Mutations in a helical minibinder designed against a Streptomyces response regulator

The target, a Streptomyces response regulator or possibly one domain of it: MLVVDDEPHLREQLTQTFLLAGYRVTCAAGGVQALNAAVAEPPDLVVLDVGLPDIDGWEVARQLRRLGRGGPVLFLTTGPAPTEADDPLGEFGGRTGDARIPKPLRLEEVVRRASEALAAENAEGG

The starting binder, 65 residues long: SEDERRERRMYEAYEEFFREYQRFRRNGEDASEEERRLMRELFDIVTEIYLLAMRYFERRRRERQ

Folding the sequences together gives this model.
């Protein structure tokens, strides 16, 4: 799985939590780094902070989806969903298994939602 | 190495471009629907060029090990 968050403490907490749950974890501190990681080794799941100060996390998700890289996305949110101006083709939030998890995070909920997202993706794509 | 310098320059240029596109989306309320579509197509093309360049450098690293 790929964890994308520019906050070092949260990124480390997420990483350790998923390692303990038995996942192999790749980290990225920003959107461009996340794109590079996903191309090098396509993840089964992405945990993505959409509040990144320098990078629009919704746009990172759009690029991963357009490129067929990354699987379902768990969006870590503090604000509203993207507007239609951000995605006039209606690509945001429509993928099976995608979820939104508001901050402050409950790490057990994040792990549970990750397991649910992977289960939904396996049923869809086998 | 020279490959590492070229790769870093391309990464930094793309990161700057990504930020400029994000600013356009935030501040492009004056842009027409056609202008928004064109800019997104441009961003998608530039992203593909960048990712191809990164695959090129990754292949060179593997072959030189």
């Amino acid at each position: 799985m790929l964890v994308v968050d520019d906050e070092p403490h949260l990124r480390e907490q997420l990483t350790q939590t998923f390692l303990l749950a038995g996942y192999r974890v790749t980290c990225a501190a920003g959107g461009v780094q996340a794109l590079n990681a996903a191309v090098a080794e396509p993840p089964d799941l992405v945990v993505l902070d959409v509040g990144l100060p320098d990078i629009d996390g919704w746009e990172v998700a759009r690029q991963l989806r357009r490129l067929g890289r990354g699987g379902p996305v768990l969006f870590l949110t503090t604000g509203p969903a993207p507007t239609e101006a951000d995605d006039p083709l209606g690509e945001f939030g429509g993928r099976t298994g995608d979820a939104r998890i508001p901050k402050p995070l409950r790490l057990e909920e994040v792990v549970r939602r990750a397991s649910e997202a992977l289960a939904a993706e396996n049923a869809e794509g086998g | 190495s020279e490959d590492e310098r070229r790769e870093r320059r391309m990464y930094e240029a793309y990161e700057e471009f990504f930020r400029e596109y994000q600013r356009f989306r935030r501040n492009g309320e004056d842009a027409s629907e056609e202008e928004r579509r064109l800019m997104r197509e441009l961003f998608d093309i530039v992203t593909e060029i960048y990712l191809l360049a990164m695959r090129y450098f990754e292949r060179r690293r593997r072959e030189r090990q």

The target site combines hydrophobic residues (V32, L35, V39, I55, L67) with acidic D56 and E59, basic R62 and R66, and polar N36 and Q63. The binder's first helix covers V32, I55 and the acidic pair, while its second runs from R62 and R66 toward N36 and V39. All structures and outcomes here are computed predictions, and none is an experimental measurement. Mutated positions always belong to the binder, and each variant is made from and compared with the best design so far.

Variant 1 changes L to Q at position 51 and M to N at position 54. L51 rests on target V39 and L67, and M54 grazes target N36. The variant scores below the starting design. It has no reliable modelled placement, perhaps because amides suit this largely hydrophobic patch poorly.

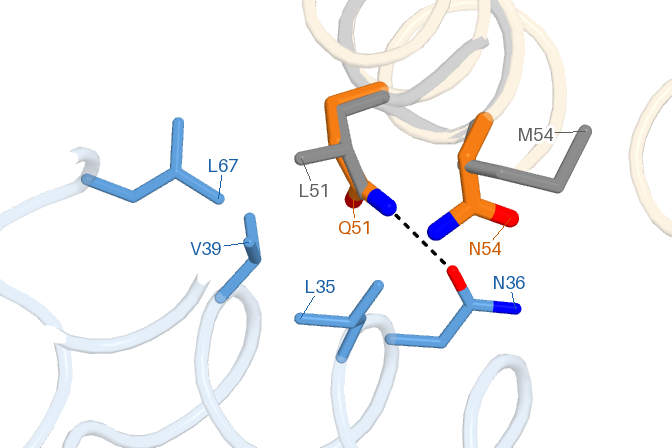
L to Q at position 51 and M to N at position 54, with old side chains gray, new ones orange, and target L35, N36, V39 and L67 blue. These views use one predicted model apiece and draw its polar contacts as dashes; a bond that most other predictions lack is treated as absent in the text.

Variant 2 carries D to E at position 44 and T to N at position 47. D44 forms salt bridges with target R62 and R66, and both residues contact target Q63. Predicted affinity falls sharply. The binding mode is uncertain, but longer side chains may disturb a closely spaced polar network.

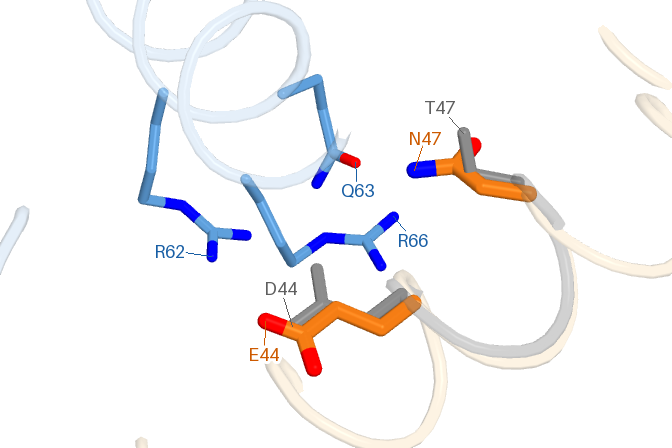
D to E at position 44 and T to N at position 47, overlaid on the earlier pose beside target R62, Q63 and R66.

Variant 3 introduces Y to R at position 11 and F to K at position 18. Both rings touch target V32, and F18 also meets target I55 and E59. It underperforms greatly in silico and cannot be placed with confidence. Burying charges against hydrophobic side chains is a likely cost.

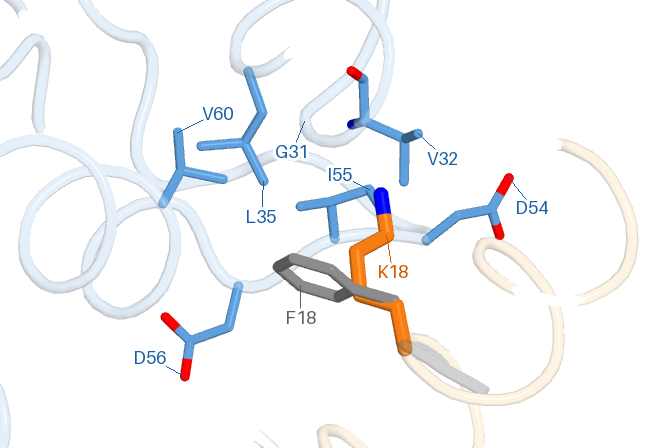
F to K at position 18, overlaid on the earlier pose near target V32, L35 and I55.

Variant 4 changes Y to N at position 14, which lies against target V32, and L to A at position 51, against target V39 and L67. Predicted affinity is much lower. No dependable complex emerges, and the smaller residues probably leave hydrophobic surface uncovered.

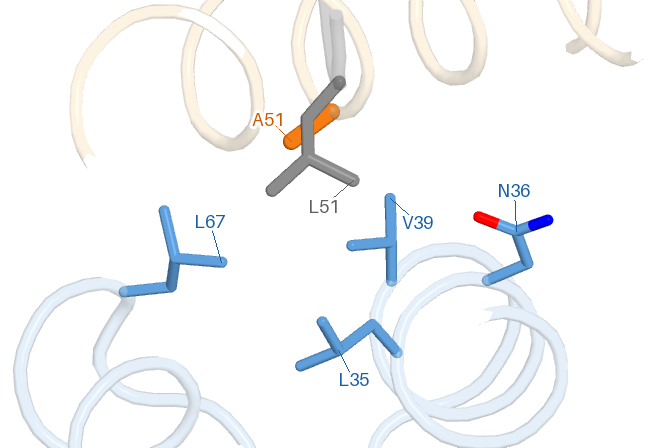
L to A at position 51, with target L35, V39 and L67.

Variant 5 makes the mutations F to L at position 17 and R to E at position 55, where neither original residue contacts the target consistently. It outperforms the start in silico and becomes the best design so far. E55 now touches target V39, while binder F43 loses target Q63. An acid may suit nearby target R69 better than arginine does, although neither mutation is tested alone.

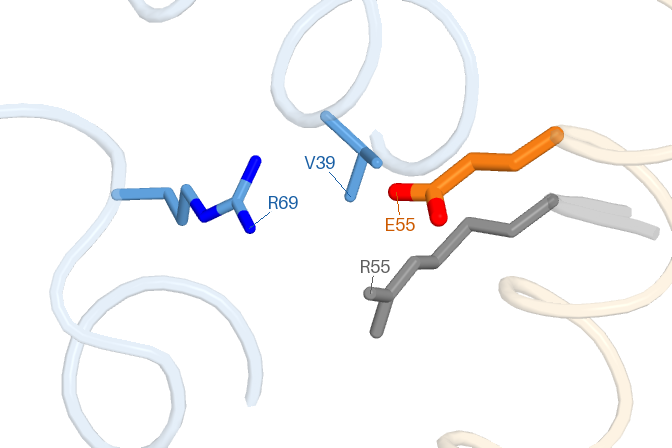
R to E at position 55, with target V39 and R69.

Variant 6 combines Y to R at position 14, R to Q at position 25, D to E at position 44 and E to D at position 48. Y14 covers target V32, R25 pairs with target D56 and E59, and both acids pair with target R66. It scores far below the best design so far, with no trustworthy pose. Lost packing and disrupted salt bridges could each contribute.

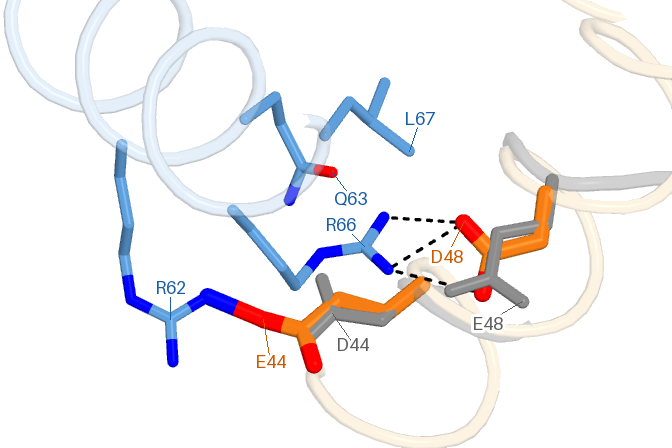
D to E at position 44 and E to D at position 48, with target R62, Q63 and R66.

Variant 7 pairs Y to R at position 11, on target V32, with T to N at position 47, on target Q63. Predicted affinity falls steeply, and the contacts are unresolved. Both mutations appeared in earlier unfavorable pairs, so either may be responsible.

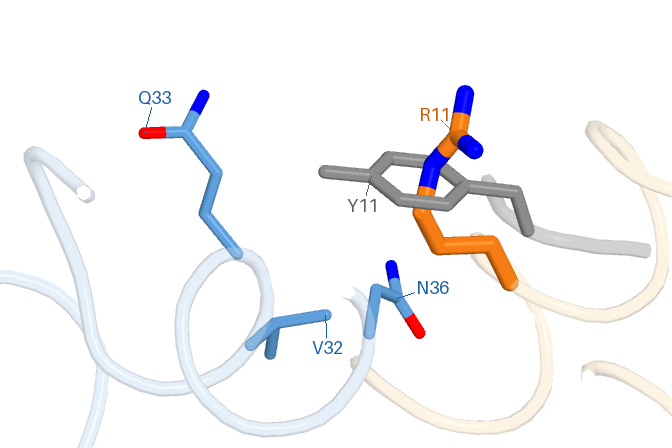
Y to R at position 11, with target V32, Q33 and N36.

Variant 8 changes E to S at position 48 and E to V at position 58. E48 forms a salt bridge with target R66, and E58 has no lasting partner. Predicted affinity rises, and both mutations are carried forward. S48 hydrogen-bonds to target R66, and V58 brushes target A40. A small hydroxyl appears sufficient at position 48, though these modest contacts do not clearly explain the gain.

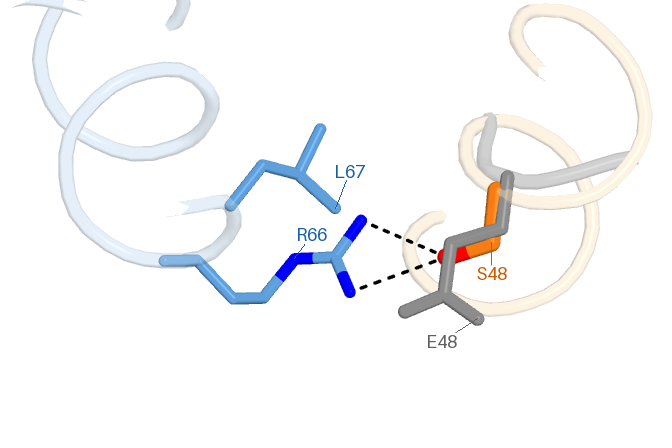
E to S at position 48, with target R66 and L67.

Variant 9 carries Q to T at position 22 and Y to V at position 50. Q22 touches target D56, while Y50 lies on target V32 and hydrogen-bonds to target N36. The variant underperforms in silico. T22 gains a hydrogen bond to the backbone of target D56, but V50 makes no stable contact. Losing the tyrosine's reach probably outweighs gains elsewhere.

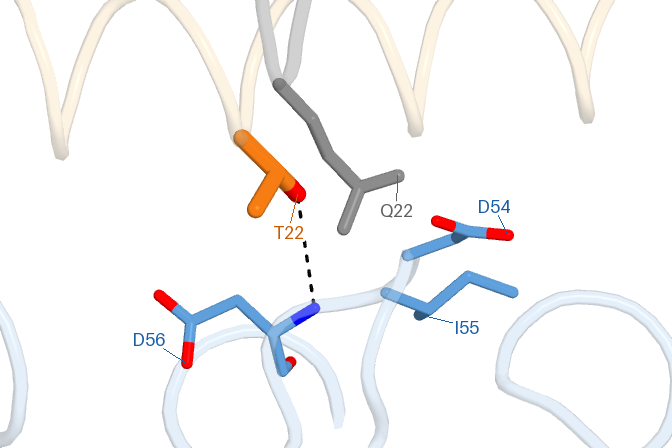
Q to T at position 22, with target D54, I55 and D56.

Variant 10 changes Y to R at position 14, on target V32, and L to M at position 51, currently on target L35 and V39. Predicted affinity is far lower, and the placement is unreliable. Methionine stays hydrophobic, so trading a ring for a charge is the likelier cause.

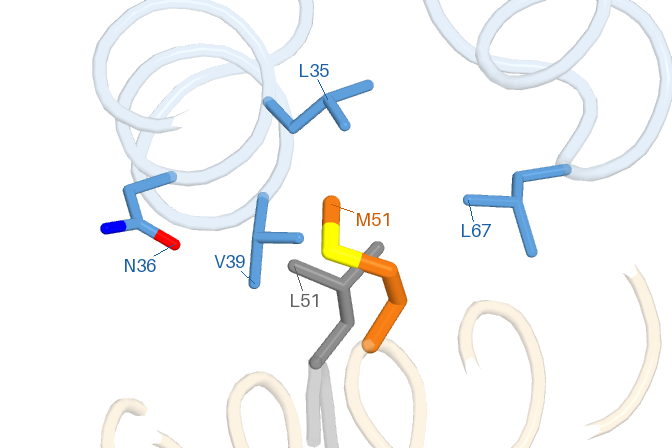
L to M at position 51, with target L35, V39 and L67.

Variant 11 introduces Y to N at position 50 and L to S at position 51. Together the original residues cover target V32, L35, N36 and V39. It underperforms heavily in silico, without a settled binding mode. Short polar side chains presumably cannot replace that packing.

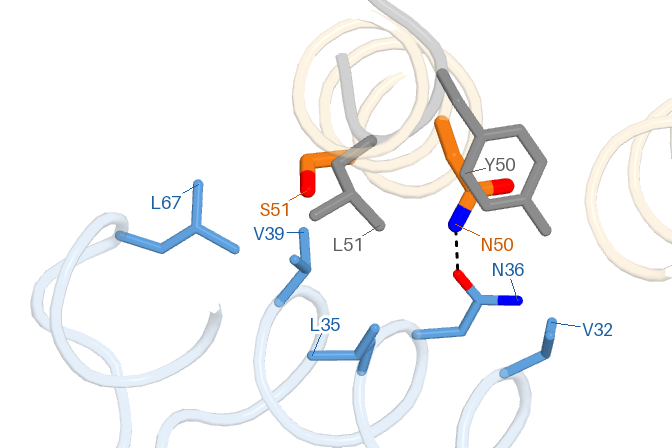
Y to N at position 50 and L to S at position 51, with target V32, L35, N36 and V39.

Variant 12 changes F to I at position 18 and R to H at position 40. F18 touches target V32 and E59, while R40 sits by the like-charged target R62 and pairs with target E91. It scores far below the best design so far. H40 hydrogen-bonds to target R62 but loses the salt bridge, I18 shifts to target D54 and I55, and binder R25 no longer pairs with target E59. These losses may outweigh any relief from repulsion.

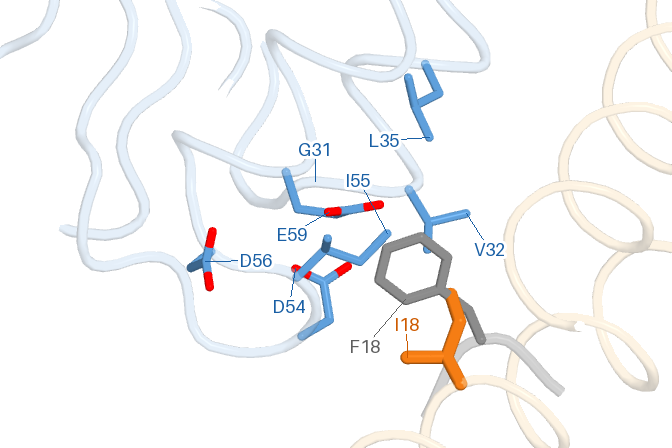
F to I at position 18, with target V32, D54, I55 and E59.

Variant 13 combines Q to K at position 22, beside target D56, with T to L at position 47, against target Q63. A large fall in predicted affinity follows, and no contacts can be assigned reliably. Leucine may crowd target Q63, or lysine may fit poorly despite its complementary charge.

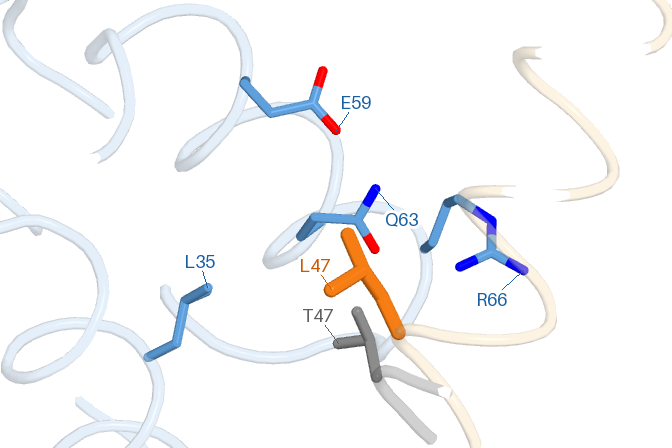
T to L at position 47, with target L35, E59, Q63 and R66.

Variant 14 carries Y to F at position 11, E to K at position 15, R to L at position 40 and T to S at position 47. Y11 and E15 touch target V32, R40 meets target R62 and E91, and T47 meets target Q63. Predicted affinity is much lower. With an uncertain pose and several mutations, the cause cannot be identified.

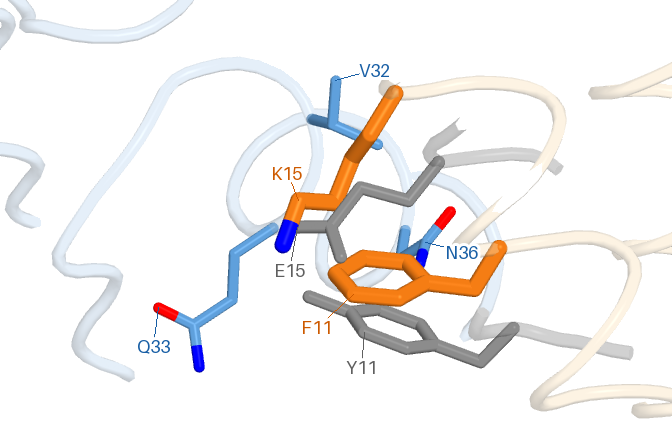
Y to F at position 11 and E to K at position 15, with target V32, Q33 and N36.

Variant 15 changes Y to T at position 11, on target V32, and L to F at position 17, which has no regular contact. Predicted affinity is essentially unchanged, and neither mutation is kept. T11 only skims target N36, and F17 remains unengaged. The ring at position 11 thus seems dispensable, unless the two effects cancel.

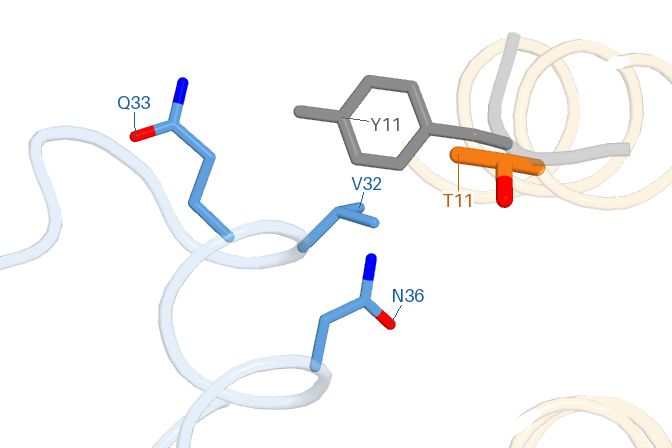
Y to T at position 11, with target V32, Q33 and N36.

Variant 16 combines Q to T at position 22, L to K at position 42, I to E at position 45 and L to M at position 51. Q22 touches target D56, L51 touches target L35 and V39, and the others lack consistent contacts. It scores above the best design so far and replaces it. T22 lies along target D54, I55 and D56, hydrogen-bonding to the D56 backbone. M51 adds target L67, and binder Y14 and F18 reach target L35 and V60, respectively. Closer seating of both helices may explain the gain, which cannot be credited to one mutation.

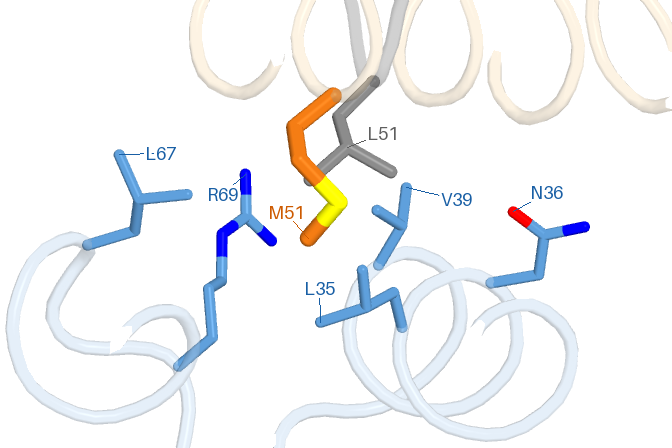
L to M at position 51, with target L35, V39, L67 and R69.

Variant 17 changes F to L at position 18 and E to P at position 33. F18 now spans target V32, L35, I55, E59 and V60, while E33 has no steady partner. Predicted affinity falls markedly. L18 retains only target V32 and I55, and the hydrogen bond from binder T22 moves to the target D54 backbone. Leucine probably underfills the space, and proline could also alter the second helix.

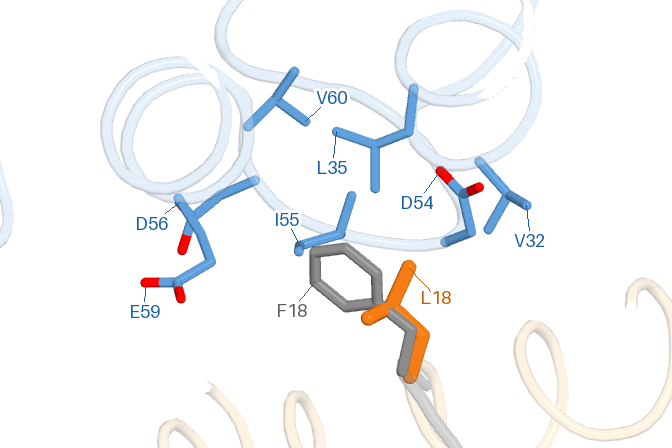
F to L at position 18, with target V32, L35, I55 and V60.

Variant 18 pairs F to L at position 18, in that same hydrophobic patch, with T to Q at position 22, on the target's D54 to D56 loop. It underperforms in silico. Q22 hydrogen-bonds to target D56, and L18 touches target V32, D54 and I55 but misses L35, E59 and V60, again suggesting incomplete filling.

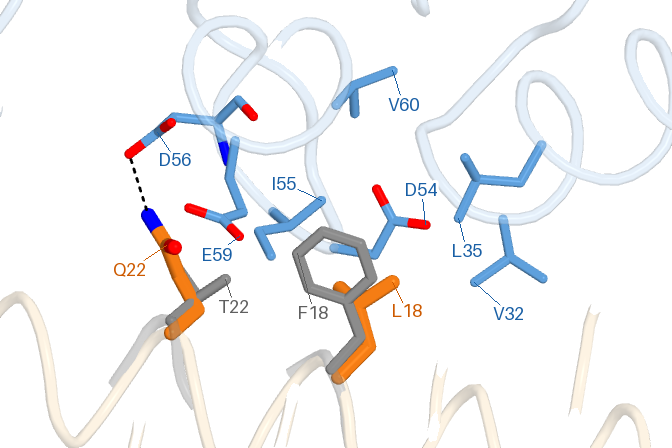
F to L at position 18 and T to Q at position 22, with target V32, D54, I55 and D56.

Variant 19 carries F to L at position 18 and Y to H at position 50. Both original rings cover target V32, and Y50 hydrogen-bonds to target N36. Predicted affinity is far lower. H50 keeps the hydrogen bond but loses the packing, and L18 reaches only target V32 and I55. The polar contact apparently cannot offset reduced hydrophobic cover.

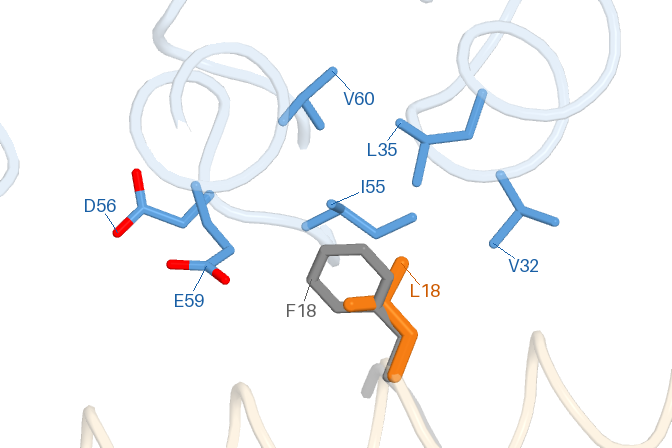
F to L at position 18, with target V32, L35, I55 and E59.

The best design overall is variant 16, which retains the mutations of variants 5 and 8. It scores far above the start, and its interface is modelled with confidence. Its sequence is: SEDERRERRMYEAYEELFREYTRFRRNGEDASEEERRLMREKFDEVTSIYMLAMEYFVRRRRERQ

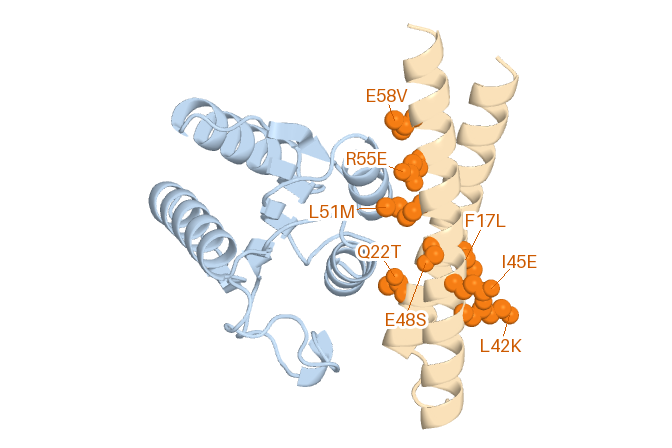
The final complex, with the target pale blue, the binder pale orange and side chains that differ from the start as orange spheres.

The predictions favor aromatic side chains at binder positions 14, 18 and 50 around target V32, with phenylalanine at 18 reaching target L35, I55 and V60. They favor methionine or leucine at 51 over target V39 and L67. Around this core, the preferred design places T22 against the target loop backbone, R25 against target D56 and E59, D44 against target R62 and R66, and compact T47 against target Q63. Binder S48 and E55 meet target R66 and R69, respectively, while positions 11 and 17 appear more tolerant. Because mutations always came in groups, the cautions are inferences: avoid shrinking or charging the core aromatics, making position 51 small or polar, or replacing D44 and T47, even with similar residues.